User: The target is an HTH marR-type domain-containing protein from Sphingobium.

Target sequence: MSFIEKKGGSAPPAGSGSKARPIGEQDALVSAELLLTLVRARRQYLDDFLDGDGPFWISIGLFIDGENGTETSMERVIEFADESIETSRYILRRLIDRHVVQQYRTGDGDVAYRLSAPFAVQFSRYLIQQTPHIRNAHARLT

Starting binder: QRSEFIEELLELIESLLDKYEEILEELREKKKEDGDNEEIEEWERIIEQLIKYARRFARIMQRR

A model of the two together, with the target as the first chain:
Amino acid sequence: MSFIEKKGGSAPPAGSGSKARPIGEQDALVSAELLLTLVRARRQYLDDFLDGDGPFWISIGLFIDGENGTETSMERVIEFADESIETSRYILRRLIDRHVVQQYRTGDGDVAYRLSAPFAVQFSRYLIQQTPHIRNAHARLT
Amino acid sequence: QRSEFIEELLELIESLLDKYEEILEELREKKKEDGDNEEIEEWERIIEQLIKYARRFARIMQRR
């Protein structure tokens, strides 16, 4: 409320021009709507079987690595998750048990990870579906 | 097609990150001027979460 500037009311524009554009209630609403949309769409992709952001970030990292032809190590998965080693290993096991992630061995014999083909397709669709919402939020904040 | 999509999304996210960093700075200045309240603090949390997501996403996408 204390950030609210009435849109289209008698509020003068003069005071806000000497500083970065003033923050209003619409900026808060746009931002909250974007966050809610992304969280809800993420839940549809991964269900609610795991708490936190770790499963989401692992999926993004594996998707991007897969697109680039990069093989992903456990150390890199832990980096994506941004959780403790123990929590990251737990999340990864759950994703493997749910057939979201596949563990395999590289030509060099190293253990590596990738999204399963069905989930790579699903995640691509998810990202495509979120882009209009991100674009809309950007347009509304400028 | 796929590369063009990822590139567009990255550009959009980086631009949005710049906007949210600007908004966060203004929220913190407003908090100094008007004092603390729950609405401003909730706003900060929302914007900080979006910045966290945007930064992480950009870092992952750019490393390729």

Model: All structures and binding outcomes here are computed predictions, not measurements.

User: With Glu22 to Trp and Arg56 to Ala, would the binder hold on more firmly?

Model: No, less firmly, by prediction. Binder Glu22 has no steady contact, but Arg56, on the second helix, lies against target Trp57, hydrogen-bonds to the Phe80 backbone and forms a salt bridge with Asp82. Alanine lacks that reach and charge, a likely cost, though the variant has no reliable pose.

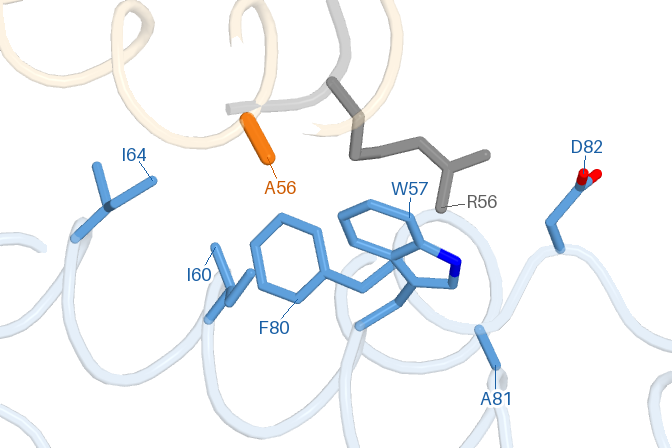
Arg56 to Ala, with the old side chain gray, the new orange, and target residues including Trp57, Phe80 and Asp82 blue. In every panel, a dashed line is a polar contact in that particular model; only those that persist from model to model count as bonds in the text.

User: Gln49 to Pro and Arg56 to Leu: keep or toss?

Model: Toss; predicted binding worsens. The new contacts are uncertain, but leucine cannot replace arginine's polar bonds. Binder Gln49 touches target Leu35, and proline there may also kink the helix.

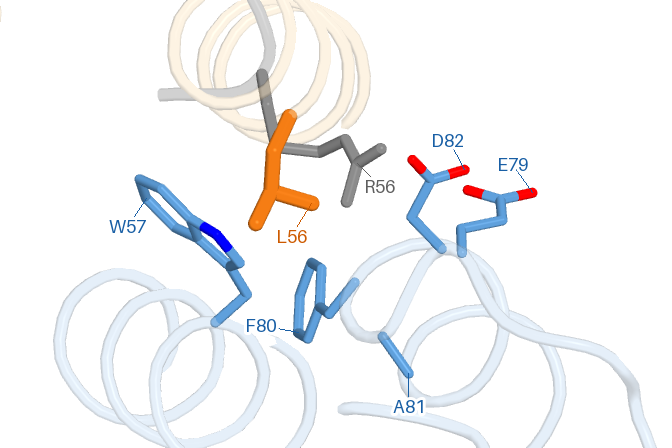
Arg56 to Leu, with target Trp57, Phe80 and Asp82.

User: What is expected from Tyr20 to Gln and Trp43 to Ile?

Model: Probably diminished binding. Binder Tyr20 hydrogen-bonds to target Ser31 and touches Leu141, while binder Trp43 covers target Ile23, Asp27 and Ala28. No dependable pose emerges, but losing both rings may leave this patch poorly covered.

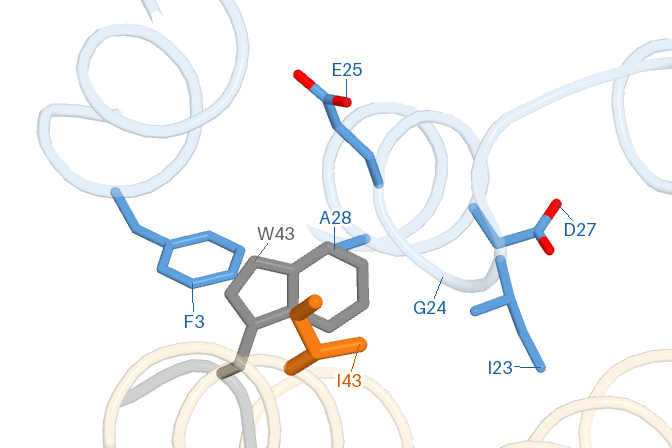
Trp43 to Ile, with target Ile23, Asp27 and Ala28.

User: Would Glu8 to Trp and Glu33 to Asp tighten the hold?

Model: No, the modelled hold loosens. Binder Glu8, on the first helix, pairs with target Arg135, whereas binder Glu33 has no steady partner. Losing the salt bridge may matter, though tryptophan's placement is unresolved.

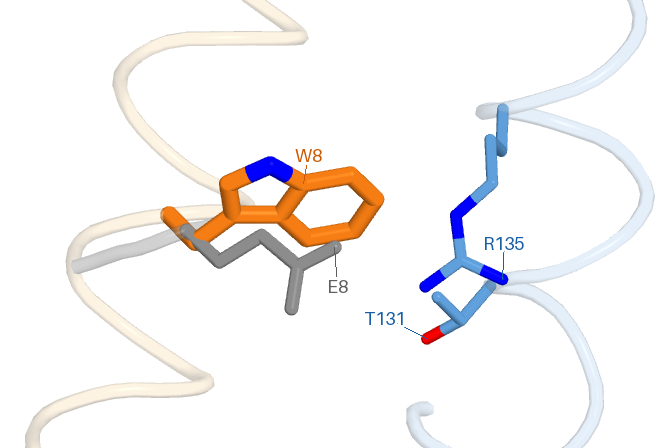
Glu8 to Trp, with target Thr131 and Arg135.

User: Leu16 to Phe and Arg56 to Asp: keep or toss?

Model: Toss; computed binding worsens sharply, with no trustworthy pose. Binder Leu16 rests on target His138, where a ring may be too bulky. Aspartate at 56 could turn attraction to target Asp82 into repulsion.

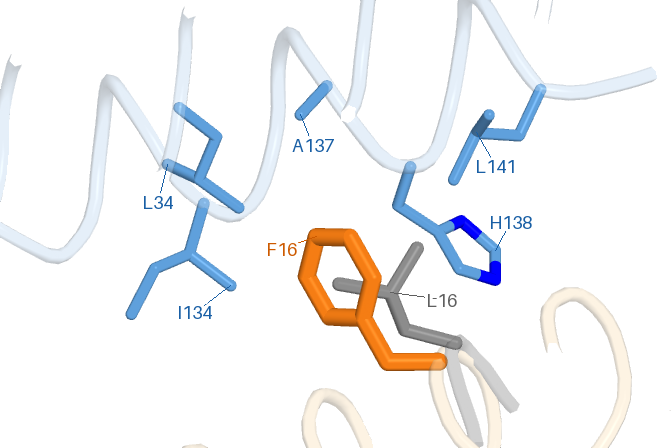
Leu16 to Phe, with target Ile134, His138 and Leu141.

User: What should I expect of Leu9 to Lys, Lys19 to Arg and Ile40 to Glu?

Model: Weaker predicted binding. Binder Leu9 only grazes target Thr131 and Ile134, and the other two lack steady contacts, so the interface explains little. The new pose is uncertain, but replacing two nonpolar side chains with charged ones may unsettle the binder's own fold.

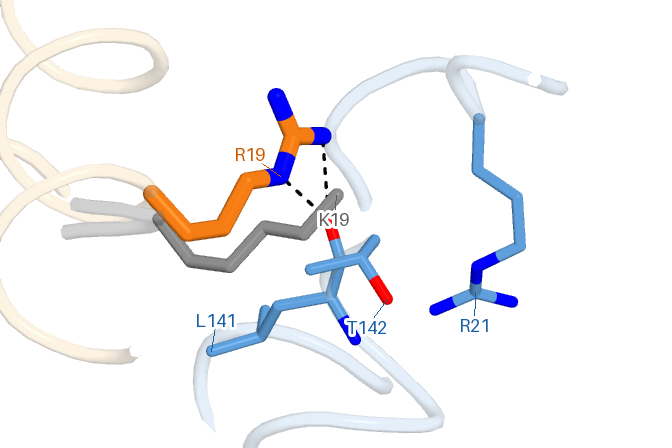
Lys19 to Arg, with target Arg21, Leu141 and Thr142.

User: Would Leu12 to Tyr and Arg56 to Ile give a firmer grip?

Model: No, a much weaker one is predicted. Binder Leu12 nestles among target Ile134, Arg135 and His138. The new arrangement is unclear, but tyrosine may crowd that space, and isoleucine gives up Arg56's salt bridge.

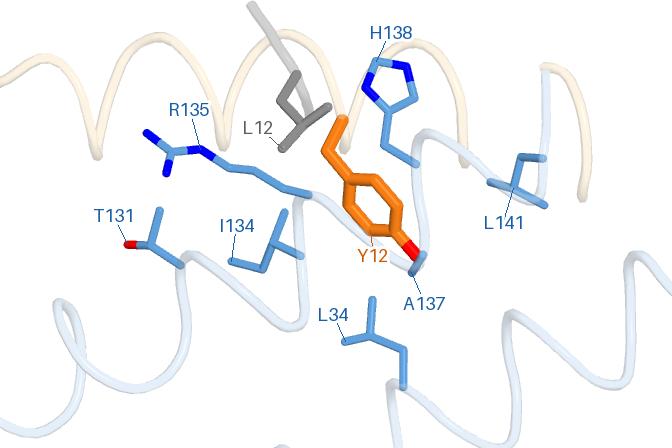
Leu12 to Tyr, with target Ile134, Arg135 and His138.

User: Leu9 to Val and Arg56 to Tyr: keep or toss?

Model: Toss; modelled binding is far worse, and the pose is unreliable. Valine shortens a side chain that hardly meets the target, while tyrosine offers no positive charge to target Asp82. Every variant lacking binder Arg56 has fared worse, which suggests it matters, although none changes it alone.

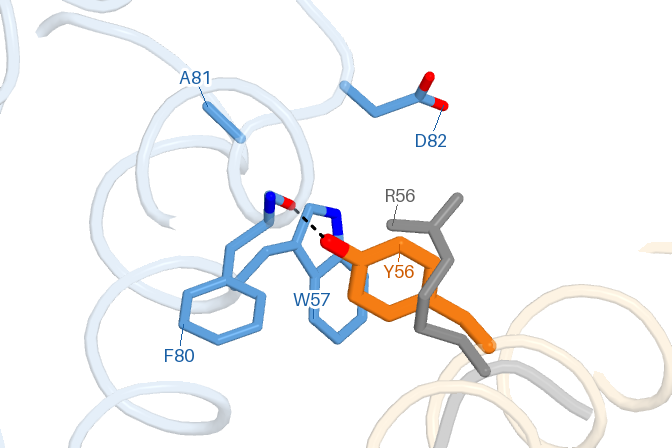
Arg56 to Tyr, with target Trp57, Phe80 and Asp82.

User: What is the expected outcome of Ser15 to Ala and Glu26 to Gln?

Model: Improved predicted binding, making this the current lead. Binder Ala15 still rests on target His138 without serine's hydrogen bond, and binder Lys19 now engages that histidine too. Binder Gln26 keeps the contact with target Ile23 and adds a hydrogen bond to its backbone, something an amide is well suited to. Either swap could be responsible.

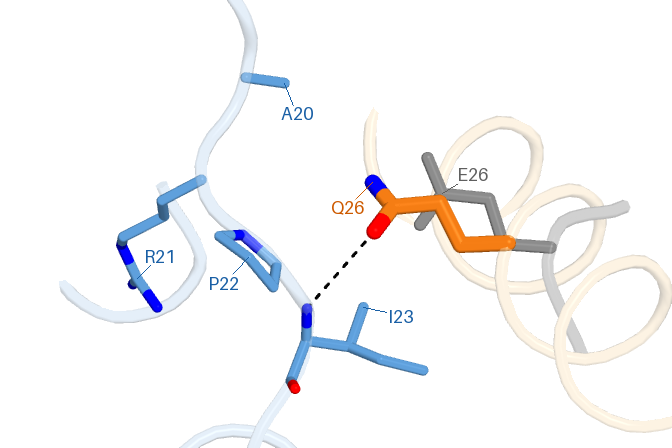
Glu26 to Gln, with target Arg21, Pro22 and Ile23.

User: Would that lead hold more firmly with Gln26 to Thr, Ile46 to Trp and Leu50 to Val?

Model: No, far less firmly, by prediction. Binder Ile46 and Leu50 sit against the target helix from Ser31 to Leu35. With no settled pose, a plausible reading is that tryptophan overfills one spot, valine underfills the next, and threonine falls short of target Ile23.

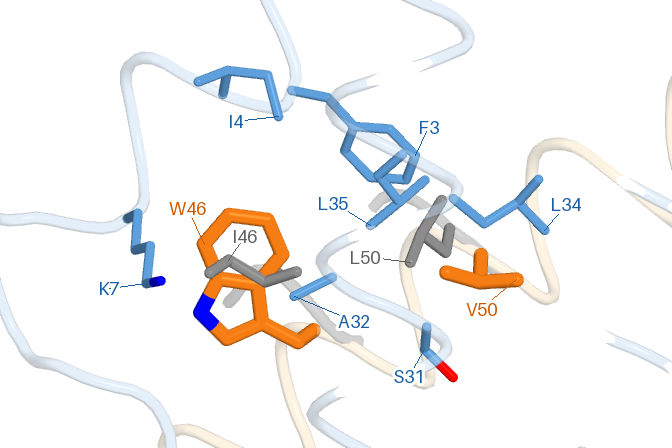
Ile46 to Trp and Leu50 to Val, with target Ser31, Ala32, Leu34 and Leu35.

User: Phe5 to Tyr and Trp43 to His: keep or toss?

Model: Keep; computed binding improves, and both swaps join the current lead. Binder Tyr5 retains phenylalanine's contacts with target Leu127 and Ile128. In the previous lead, binder Trp43 touches only target Ala28, whereas histidine also hydrogen-bonds to Ser31 and the Asp27 backbone. The smaller polar ring may suit this patch, even though binder Gln26 loses its hold on target Ile23.

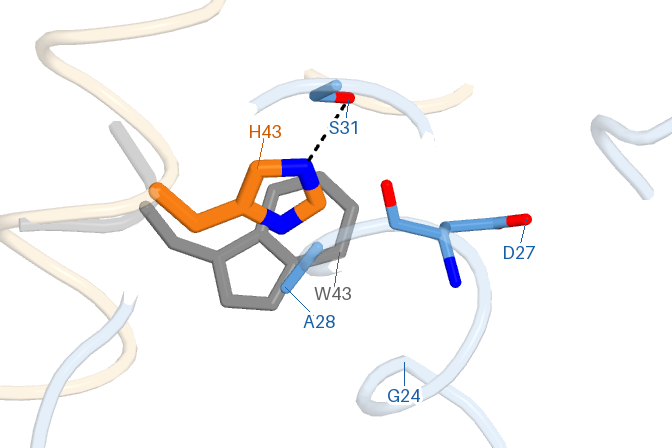
Trp43 to His, with the old binder laid onto the new pose beside target Asp27, Ala28 and Ser31.

User: What is expected from Glu42 to Pro and Ile47 to Tyr?

Model: Probably diminished binding. Binder Ile47 only brushes target Ser31, while tyrosine hydrogen-bonds to the target's Gly24 and Ala28 backbones. However, binder His43 loses target Asp27, and proline may strain the second helix, although position 42 has no steady target contact either way. Those costs may outweigh the new bonds.

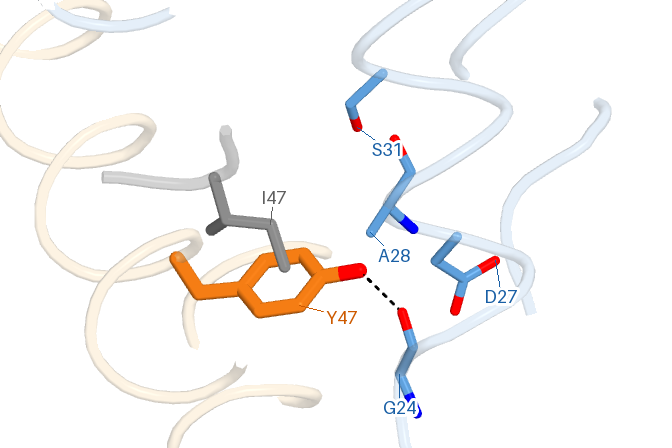
Ile47 to Tyr, with target Gly24, Asp27 and Ala28.

User: Would Lys19 to Ala, Phe57 to Ile and Arg64 to Ala strengthen the hold?

Model: No, the predicted hold is far weaker, with no credible pose. Binder Lys19 meets target His138 and Leu141, binder Phe57 lies against target Trp57, Ile60 and Leu127, and the binder's terminal Arg64 makes only glancing contact. Alanine probably loses lysine's reach, and branched isoleucine may fit the ring's space poorly.

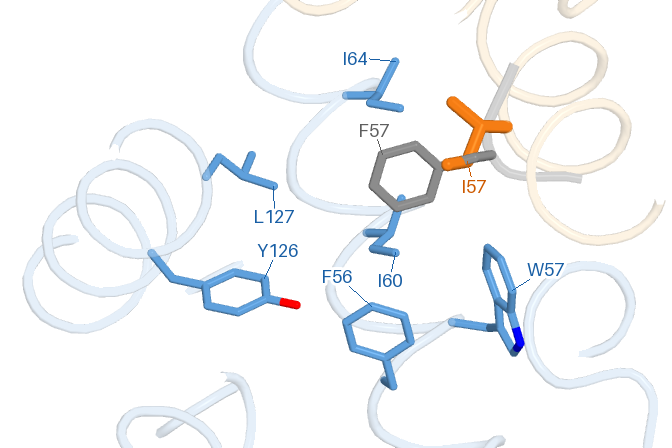
Phe57 to Ile, with target Trp57, Ile60 and Leu127.

User: Leu16 to Arg and Ile23 to Phe: keep or toss?

Model: Toss; modelled binding drops steeply. Binder Leu16 touches target Ile134 and His138, and binder Ile23 touches target Leu141. The new geometry is unresolved, but arginine may bury a charge in largely nonpolar surroundings, and phenylalanine may add crowding.

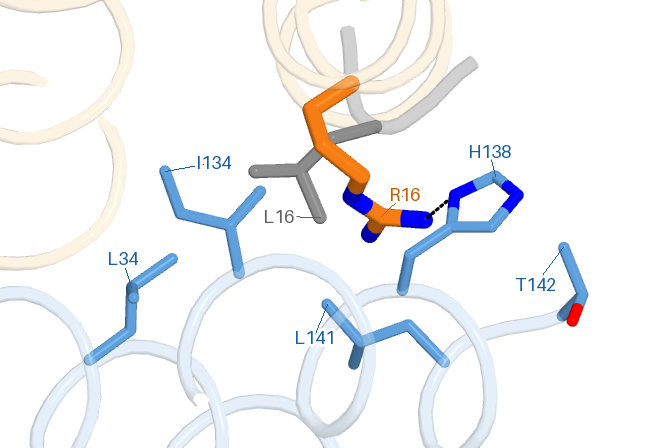
Leu16 to Arg, with target Ile134, His138 and Leu141.

User: What should come of Ser3 to Pro, Leu12 to Ala and Leu16 to Val?

Model: Better predicted binding, so all three enter the current lead. Binder Pro3, in the opening loop, grazes target Glu67, where serine has no steady contact. Position 12 shifts from target Arg135 to Ile134, and binder Val16 keeps target Ile134 and His138. Smaller side chains may let the first helix seat better, despite the loss of binder Glu8's salt bridge.

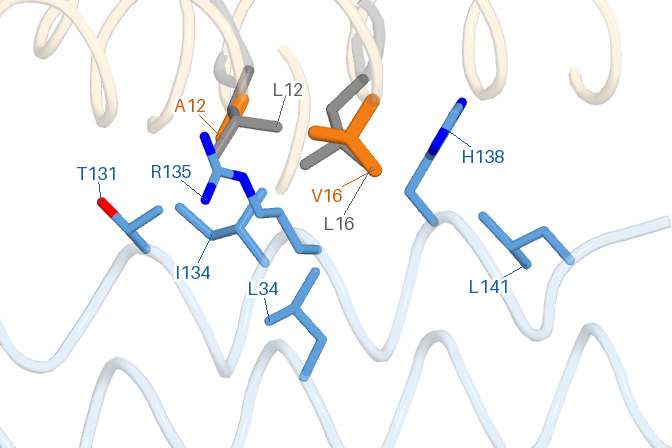
Leu16 to Val and Leu12 to Ala, with target Ile134, Arg135 and His138.

User: With Lys19 to Tyr and Tyr20 to Leu, would the binder hold more firmly?

Model: No, much less firmly in the prediction, which yields no dependable pose. Binder Lys19 hydrogen-bonds to the target's Thr142 backbone, and binder Tyr20 to target Ser31, with both touching Leu141. Leucine cannot make that bond to Ser31, and a rigid ring at 19 may be a poor substitute for flexible lysine.

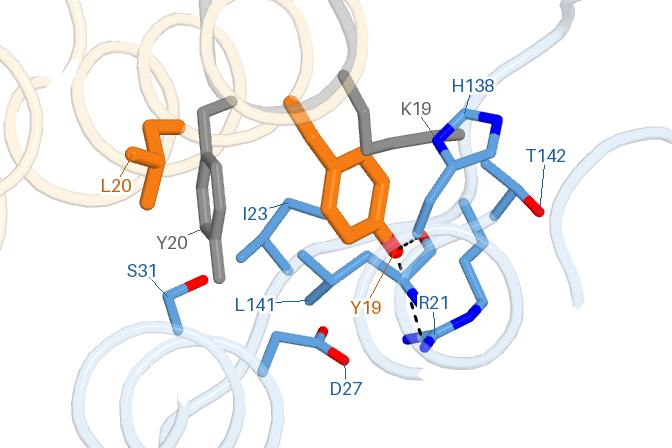
Lys19 to Tyr and Tyr20 to Leu, with target Ser31, Leu141 and Thr142.

User: Ile23 to Met and Phe57 to Met: keep or toss?

Model: Keep; predicted binding improves, and this becomes the current lead. Binder Met23 retains target Leu141 and also reaches target Ile23. Binder Met57 keeps target Trp57 and Ile60 but gives up Phe56 and Leu127, while binder Tyr53 gains target Leu35. Flexible, unbranched methionine may fit where phenylalanine at 23 or isoleucine at 57 does not, though neither swap is isolated.

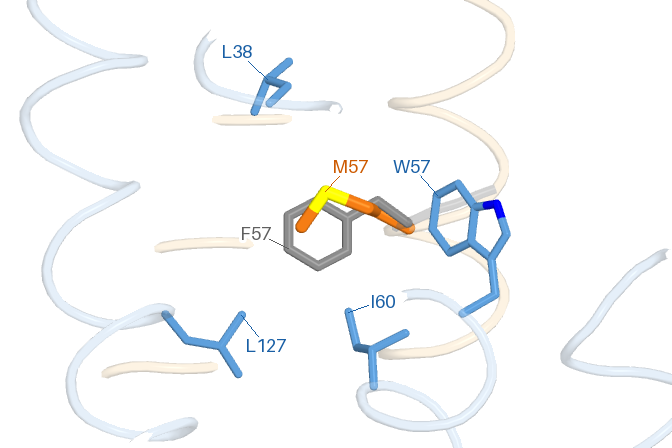
Phe57 to Met, with target Trp57, Ile60 and Leu127.

User: What is the expected outcome of Glu8 to Thr and Tyr53 to Phe?

Model: Predicted binding is about unchanged, so the current lead stays. Position 8 only skims target Thr131 and Arg135 either way. Binder Phe53 loses tyrosine's hydrogen bond to target Asp53 and its contact with Leu35, but keeps Trp57 and gains Leu38 and Phe56. The nonpolar contacts may offset the lost bond.

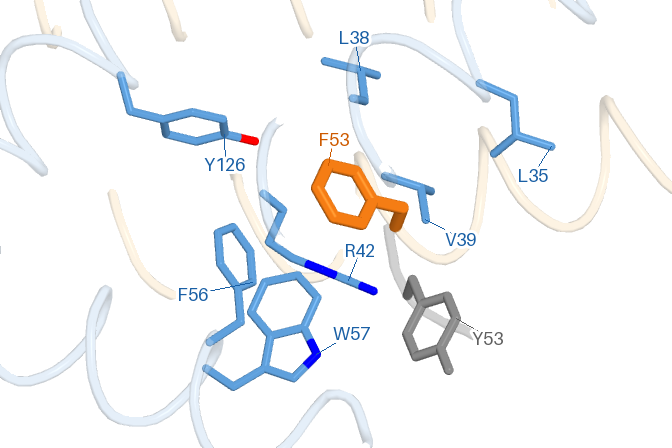
Tyr53 to Phe, with target Leu38, Phe56 and Trp57.

User: Would Tyr53 to Gln and Ile60 to Asn give a firmer hold?

Model: No, the computed hold is far weaker. Both binder residues lie against target Trp57, and binder Ile60 also meets target Ile60. The variant cannot be placed reliably, but two polar amides probably cover this hydrophobic surface badly.

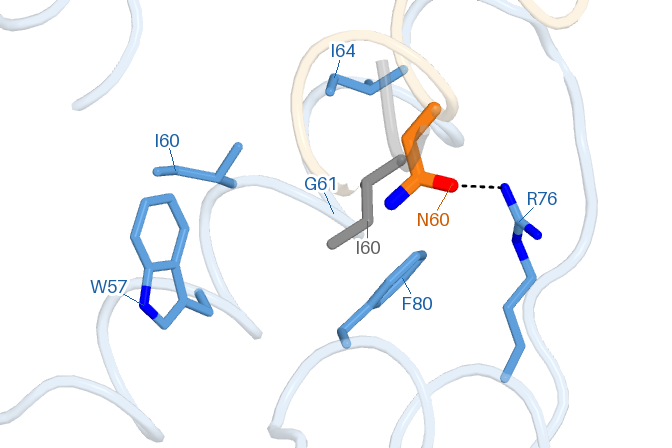
Ile60 to Asn, with target Trp57, Ile60 and Phe80.

User: Which design comes out best overall?

Model: The current lead, whose predicted binding is far better than the start's, with a confidently modelled interface. It carries Ser3 to Pro, Phe5 to Tyr, Leu12 to Ala, Ser15 to Ala, Leu16 to Val, Ile23 to Met, Glu26 to Gln, Trp43 to His and Phe57 to Met.

Final binder: QRPEYIEELLEAIEAVLDKYEEMLEQLREKKKEDGDNEEIEEHERIIEQLIKYARRMARIMQRR

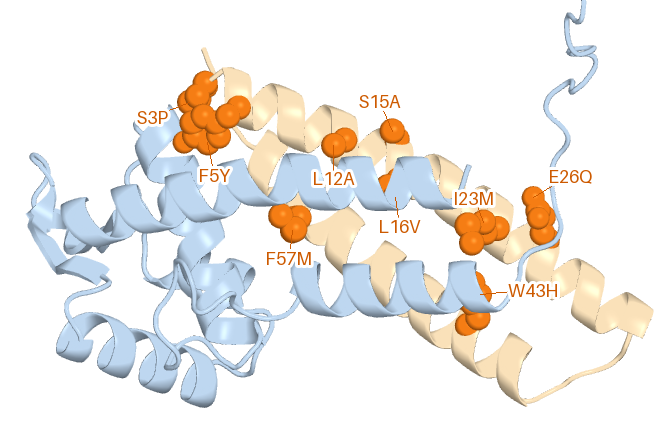
The final complex, with the target pale blue, the binder pale orange, and side chains that differ from the start as orange spheres.

User: What does this target want from a binder?

Model: The swaps come in groups, so preferences at single positions are inferences. On the binder's first helix, the predictions favor small nonpolar residues at 12, 15 and 16 against target Ile134 and His138, with binder Lys19 and Met23 by target Leu141. Binder Tyr20 and His43 supply hydrogen bonds to target Ser31.

On the second helix, they favor medium nonpolar side chains at 46 and 50 along target Ser31 to Leu35. Around target Trp57, they favor an aromatic ring at 53, methionine at 57, isoleucine at 60, and arginine at 56, which also reaches target Asp82 and the nearby backbone.

They argue against replacing binder Arg56 or Tyr20, adding bulk at 12, 16 or 46, putting charges or polar amides at the hydrophobic contacts, and placing proline inside a helix.